Scientist: What surface of the YopX protein does this antibody Fv cover? Here are the sequences.

Target: MNDTSFRAWHIEREWMYEVTSINFKTETLTIEYDEMSERAPMKDVTLLPFTGLTDKAGRRIYVGDIVECVFEPWETAYTSRVHISNGSVMFGPFLAKRVFDNNQFVDVIGNAFEHPERLNKNKDDEVDACQKS

Starting design: VH: EVQLVESGGGLVQPGGSLRLSCAASGFTISSYEMHWVRQAPGKGLEWVASIDASSGSTSYADSVKGRFTISADTSKNTAYLQMNSLRAEDTAVYYCARVDILFSDGQPSFTIAYWGQGTLVTVSS VL: DIQMTQSPSSLSASVGDRVTITCRASQSIQNFLAWYQQKPGKAPKLLIYSASTLQSGVPSRFSGSRSGTDFTLTISSLQPEDFATYYCQQNLGTSYTFGQGTKVEIK

Folding the sequences together gives this model.
Amino acid sequence: MNDTSFRAWHIEREWMYEVTSINFKTETLTIEYDEMSERAPMKDVTLLPFTGLTDKAGRRIYVGDIVECVFEPWETAYTSRVHISNGSVMFGPFLAKRVFDNNQFVDVIGNAFEHPERLNKNKDDEVDACQKS
Amino acid sequence: EVQLVESGGGLVQPGGSLRLSCAASGFTISSYEMHWVRQAPGKGLEWVASIDASSGSTSYADSVKGRFTISADTSKNTAYLQMNSLRAEDTAVYYCARVDILFSDGQPSFTIAYWGQGTLVTVSS
Amino acid sequence: DIQMTQSPSSLSASVGDRVTITCRASQSIQNFLAWYQQKPGKAPKLLIYSASTLQSGVPSRFSGSRSGTDFTLTISSLQPEDFATYYCQQNLGTSYTFGQGTKVEIK
Repeated sequence: MNDTSFRAWHIEREWMYEVTSINFKTETLTIEYDEMSERAPMKDVTLLPFTGLTDKAGRRIYVGDIVECVFEPWETAYTSRVHISNGSVMFGPFLAKRVFDNNQFVDVIGNAFEHPERLNKNKDDEVDACQKS
Repeated sequence: EVQLVESGGGLVQPGGSLRLSCAASGFTISSYEMHWVRQAPGKGLEWVASIDASSGSTSYADSVKGRFTISADTSKNTAYLQMNSLRAEDTAVYYCARVDILFSDGQPSFTIAYWGQGTLVTVSS
Repeated sequence: DIQMTQSPSSLSASVGDRVTITCRASQSIQNFLAWYQQKPGKAPKLLIYSASTLQSGVPSRFSGSRSGTDFTLTISSLQPEDFATYYCQQNLGTSYTFGQGTKVEIK
């Protein structure tokens, strides 16, 4: 089932895992990295669902991802964190749909857990109004 | 020069319908969000509706949902507001507006940068 | 759903006065606030976007600031052409909301 998937950030280990199963009755999940698999309590991870959206390269966009949006013709890049608010997928303060409607390129460039430093790239993007092409 | 020219306002009875037009020049509407904002006589501004002219994505204020329809014809470079089931409280000057993406300190904002001169809609028996 | 509470509703001031108009958002809107000026019989005009950034062509006597959910428009030295009604507007999402407006009257 490709419309439902998760990644898990292990809080104490500070490591990102793929999720292969979730057991809601026992509140455990199976986490996987490389060729190793184990069960973990759900309380030990931050669970990061797939948003249902993909970037320009077809890469899945997960909650907690950092996306870069290019505003043509300015070629100005704006980076933001992916989250959900009131059931809607958000790129920073914006609805993801509005970003896709107004941008040619959305790229996943990391996530807020492994790459928090990548959220600081926006300082180089001081340009006036641009026209969407 | 960016220009927005509204037309189609007038006097209409409650329950009636009216279609407003916003003819754009100096830019291509498919590159922008187009909005309608209204102002009742002697009152403040109220956002009404928006459309992304390229994708057709729309949003509406709760006060007009189900009665008003925003649309765009990119071949005519014109946005429209179809107003049905009009009520006295819909009486207002209706402004067409272009939203630009403006940057401050590297952060974008979706900001109304240009306004038309408005067209008056009066709903009265 | 975001309420913008603007105050005062009107004020009278003399040429040269420092004028301050405030808006409070009912929830965090970050810097997503714009200020507009509207003269009688005319469309609104953008003054300030992103809370504090002056639009091109707007005189430097206008400034904007933010403290949390409180936003301020300041006119440092009021001029006769500043007679107008001023509106704040949140633009965090696509459902924009405006403050009620502040009418500035000059003698």

Colleague: It covers an aromatic patch, F71, Y78 and F94, and a polar stretch, K97, R98, D101 and N102. Heavy CDR3 lies over the aromatics, heavy CDR2 meets D101, and heavy E33 forms a salt bridge with R98. All structures and outcomes here are computed, not measured. Numbering is sequential along each chain, and residues without a heavy or light label are the target's.

Scientist: What happens with heavy F103L and light F32H?

Colleague: They bring a large predicted loss. In the parent, the best design so far, heavy F103 rests against F71 and T76, and light F32 against P93 and F94. The mutant cannot be placed reliably. Both phenyl rings may supply useful hydrophobic cover, but their contributions can't be separated.

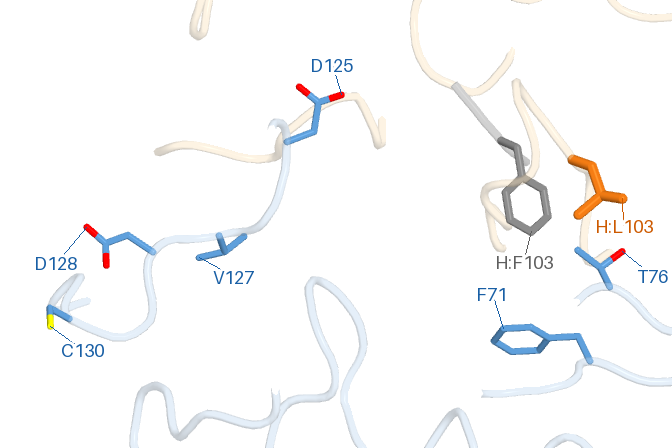
Heavy F103L, with the old side chain gray, the new one orange, and target residues including F71 and T76 blue. The close-ups each come from a single predicted structure, whose polar contacts are dashed; the text counts only contacts that most of the models share.

Scientist: And heavy D52F?

Colleague: That is a better predicted binder and becomes the parent. The aspartate sits close to D101, putting two negative charges together. Phenylalanine lies against D101 and N102 in a shifted pose, probably relieving the repulsion while adding contact surface.

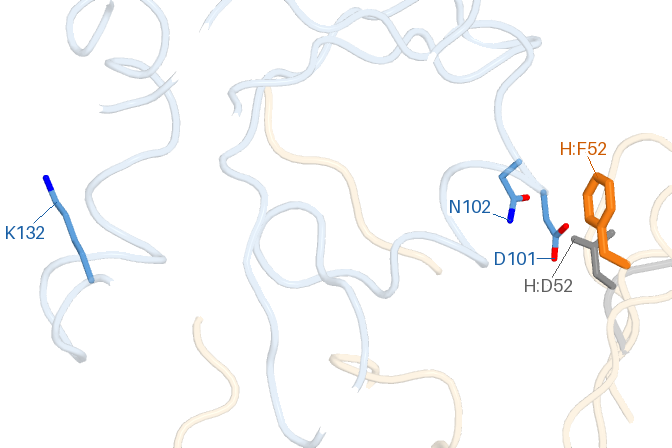
Heavy D52F with target D101, N102 and K132.

Scientist: How about heavy D100G and I101F with light T94Q?

Colleague: Computed binding goes down sharply. In the parent, heavy I101 touches F71, W74 and N102, and its backbone hydrogen-bonds to W74. Light T94 leans on R98, while heavy D100 has no lasting contact. No dependable pose emerges for the mutant, so crowding by the ring or loosening by glycine is only a guess.

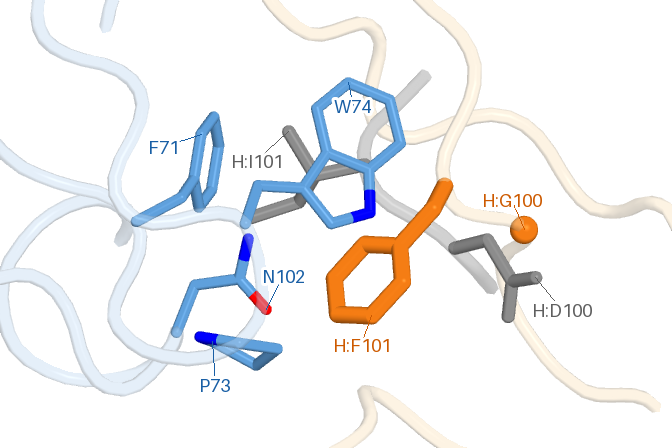
Heavy I101F and D100G with target F71, P73, W74 and N102.

Scientist: What about heavy F103Y with light G93N?

Colleague: The pair is predicted to strengthen binding, and both carry forward. The heavy 103 ring leaves F71, W74 and T76 for E75, and light N93 only grazes R98, losing glycine's backbone hydrogen bond. As the pose shifts, however, heavy F110 reaches F71 and light T94 hydrogen-bonds to R98. The benefit may come from that resettling.

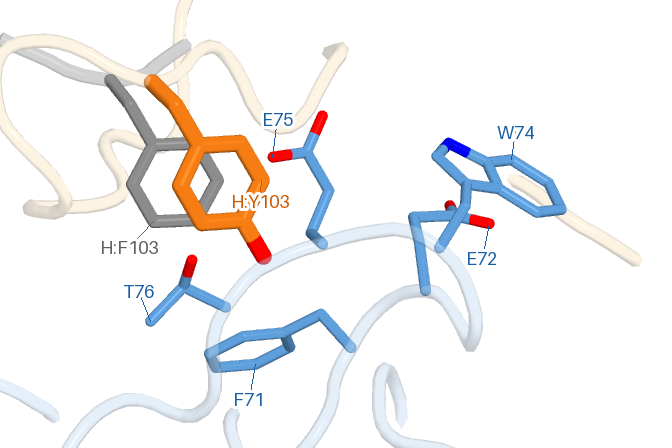
Heavy F103Y with target F71, W74, E75 and T76.

Scientist: Suppose the mutations are heavy S57T, heavy I101P and light L92I?

Colleague: That design is strongly disfavored by the calculation. Heavy T57 keeps serine's hydrogen bond to D101 and adds one to K97, heavy P101 trades N102 for W74, and light 92 stays marginal. The pose moves, taking heavy Y103 from E75 to T76 and breaking light T94's bond to R98. These mixed changes don't clearly explain the drop.

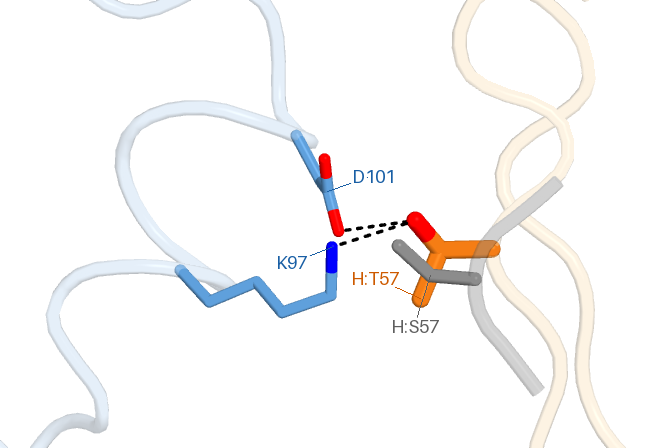
Heavy S57T with target K97 and D101.

Scientist: And heavy V99L with light F32M?

Colleague: It is a much poorer predicted binder. Heavy 99 just brushes R98 either way. Light M32 keeps F94 but gives up P93, and light T94 loses its bond to R98. Aromatic rings stack well on proline, which may matter here, though the leucine could also contribute.

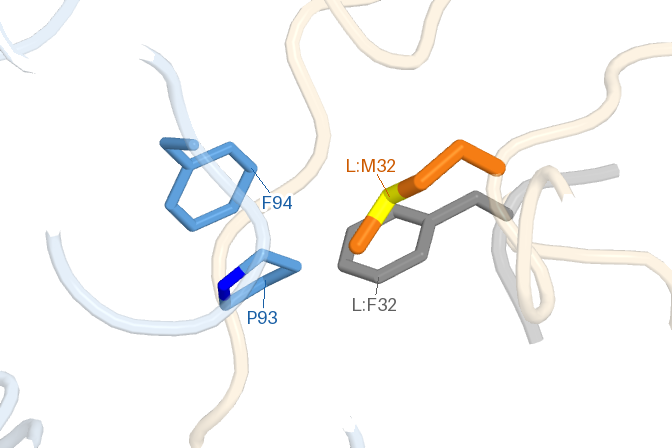
Light F32M with target P93 and F94.

Scientist: What does light Q30Y do?

Colleague: Computed binding is essentially unchanged, so the parent stays. Glutamine touches D125, whereas tyrosine meets E126 and C130, and light R66 gains a salt bridge with E126. These new contacts near the target's C-terminus appear to add little.

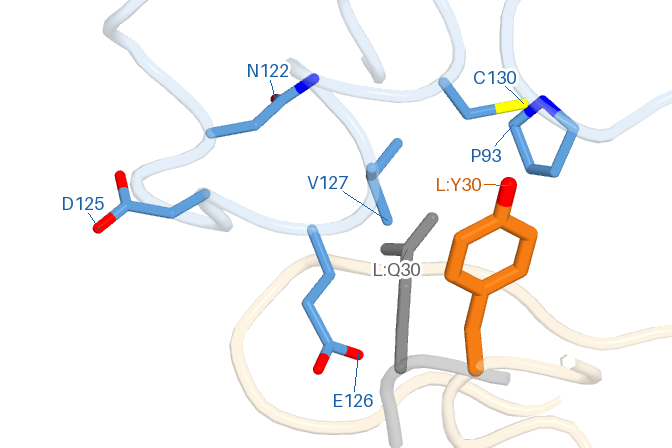
Light Q30Y with target D125, E126 and C130.

Scientist: How do heavy F52K and light F32P fare?

Colleague: They are predicted to weaken binding. Lysine still covers D101 and N102 and adds a hydrogen bond to N102, but proline lets go of P93 and F94. In the altered pose, light Y96 settles against R98 while light T94's bond disappears. Losing either ring could account for the result.

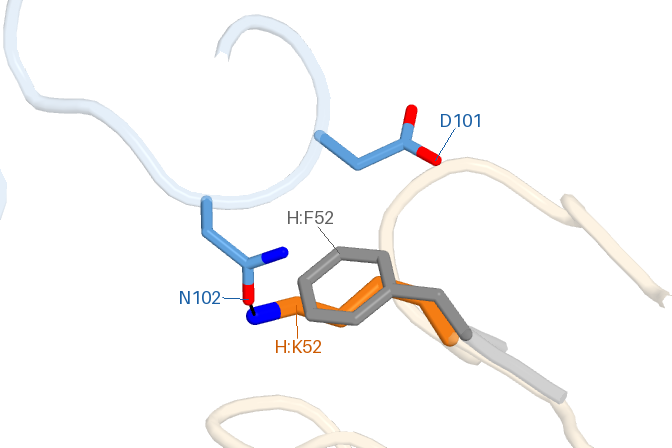
Heavy F52K with target D101 and N102.

Scientist: What about heavy I101P, Y103M and F110W together?

Colleague: They give a predicted gain, making a new parent. Heavy W110 keeps F71, F94, R98 and N102, and its larger ring also reaches Q104. Heavy P101 holds F71 and swaps N102 for W74, while heavy M103 moves from E75 to T76. The pose shifts, bringing heavy S31 onto P73 and heavy Y32 onto F71, with a hydrogen bond to W74.

Broader coverage plausibly outweighs the lost contacts, which include light T94's bond to R98, so that bond seems dispensable. The same proline appears in an earlier, strongly disfavored design, so it guarantees nothing alone.

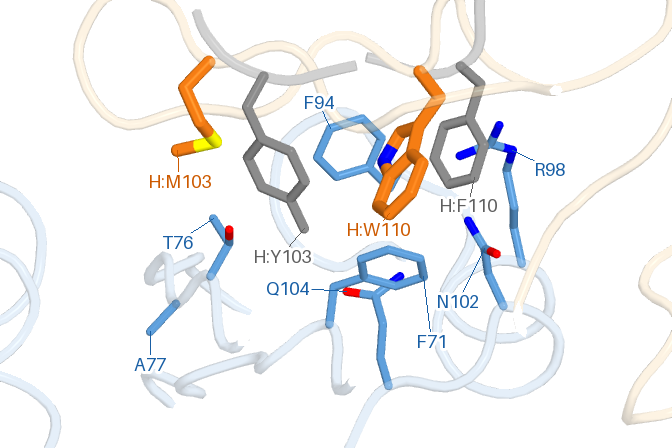
Heavy F110W and Y103M with target F71, T76, F94, R98, N102 and Q104.

Scientist: And heavy P108V with heavy W110F?

Colleague: Computed binding goes down. Valine touches Y78 and F94 as proline does, but the smaller ring at heavy 110 misses F71 and Q104. Heavy Q107 also loses F94, and light N93 loses L95. Reduced reach is a likely cause, although proline may help shape the loop too.

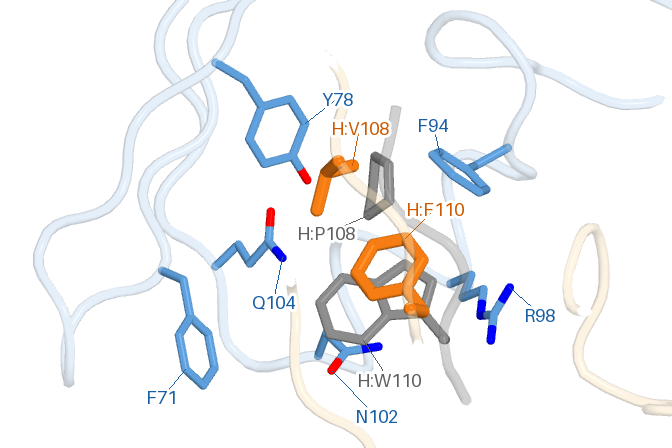
Heavy W110F and P108V with target F71, Y78, F94 and Q104.

Scientist: What comes of heavy D100V, heavy P101V and light Q30L?

Colleague: The result is a poorer predicted binder. Both heavy positions lose W74, and heavy S31 and Y32 lose contacts with P73, F71 and W74. Light L30 gains contact with P93, E126, V127 and C130, which apparently fails to compensate.

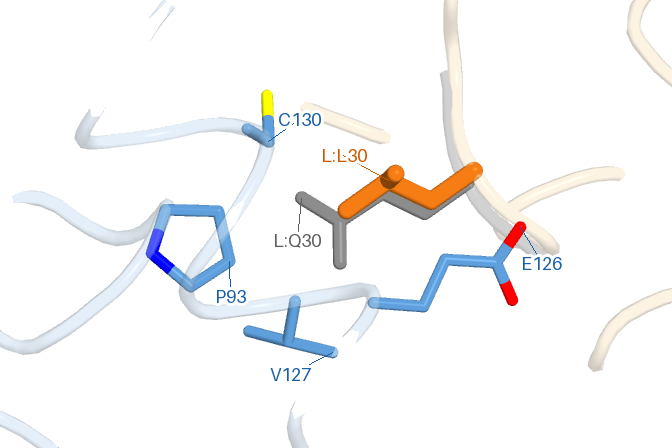
Light Q30L, with the old binder laid onto the new pose, and target P93, E126, V127 and C130.

Scientist: What if heavy D100V is paired with heavy P101M?

Colleague: The predicted loss is large. Methionine touches F71 and T76, but both positions again release W74, and the same heavy CDR1 contacts vanish. This suggests that heavy D100 and P101 help seat both loops around W74, though neither is changed alone.

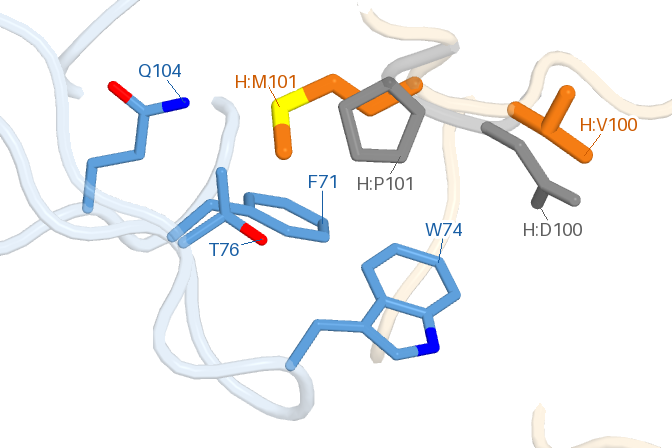
Heavy P101M and D100V with target F71, W74, T76 and Q104.

Scientist: How about heavy F52Y, P108V and W110F?

Colleague: They are predicted to weaken binding greatly. Heavy V108 retains Y78 and F94, while heavy F110 again misses F71 and Q104. Tyrosine hydrogen-bonds to the D101 backbone but loses R98, and heavy S55 no longer nestles against D101. The drop exceeds that from the other two mutations alone, suggesting the added hydroxyl is unhelpful in this setting.

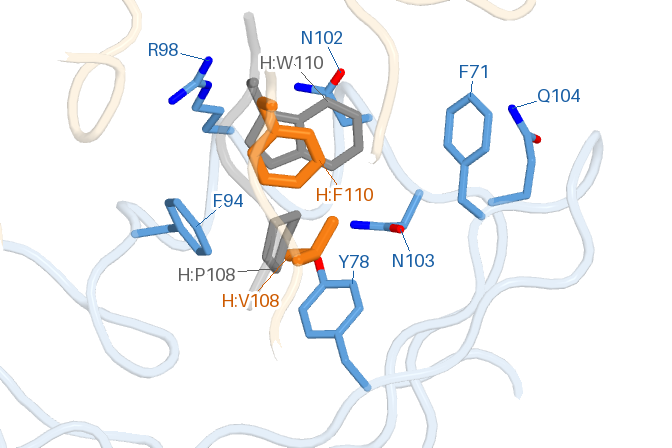
Heavy W110F and P108V with target F71, Y78, F94, R98 and N102.

Scientist: And heavy S31W with heavy V99M?

Colleague: The calculation has no real preference, and the parent is kept. Tryptophan adds E72 to serine's contact with P73, heavy 99 still only skims R98, and heavy W110 loses Q104. The changes may cancel, or simply matter little.

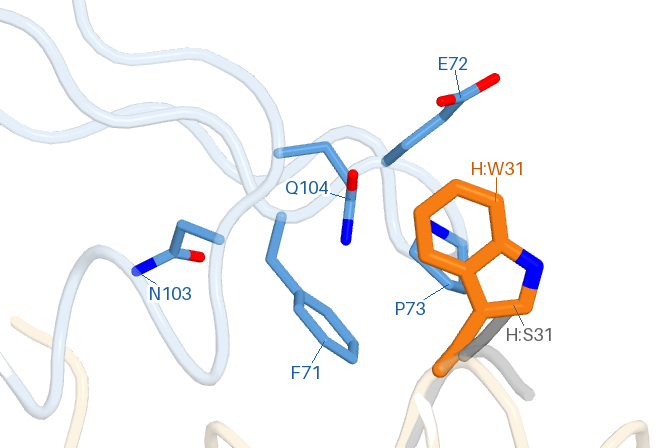
Heavy S31W with target E72, P73 and Q104.

Scientist: Which design comes out best overall?

Colleague: The one carrying heavy D52F, I101P, F103M and F110W with light G93N. It is a far better predicted binder than the start, with a confidently modelled interface.

Final design: VH: EVQLVESGGGLVQPGGSLRLSCAASGFTISSYEMHWVRQAPGKGLEWVASIFASSGSTSYADSVKGRFTISADTSKNTAYLQMNSLRAEDTAVYYCARVDPLMSDGQPSWTIAYWGQGTLVTVSS VL: DIQMTQSPSSLSASVGDRVTITCRASQSIQNFLAWYQQKPGKAPKLLIYSASTLQSGVPSRFSGSRSGTDFTLTISSLQPEDFATYYCQQNLNTSYTFGQGTKVEIK

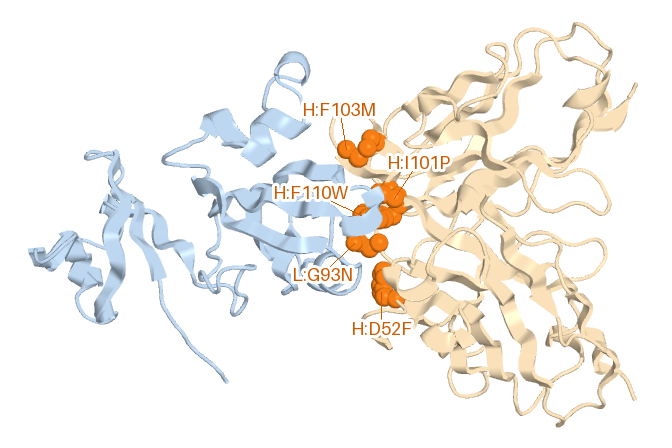
The whole final complex, with the target pale blue, the binder pale orange, and side chains that differ from the start as orange spheres.

Scientist: So what does this target want from a binder?

Colleague: The predictions favor broad hydrophobic cover with polar partners alongside. The clearest preference, from a single mutation, is phenylalanine over aspartate at heavy 52, facing D101. Combined mutations point to a large aromatic at heavy 110 spanning F71, F94 and R98, and a phenyl ring at light 32 over P93 and F94. They also support heavy D100 and P101 against W74, with heavy M103 on T76 and heavy P108 on Y78 and F94.

On the polar side, the favored model pairs R98 with heavy E33 and light Y96, and D101 with heavy S55 and S57, while light N93 hydrogen-bonds to the backbone of P93 and L95. None of these is varied alone.

The predictions discourage a negative charge at heavy 52, replacing the light 32 ring, shrinking heavy 110 or uncovering W74. Extra contacts at E72 or near the target's C-terminus bring no clear predicted gain.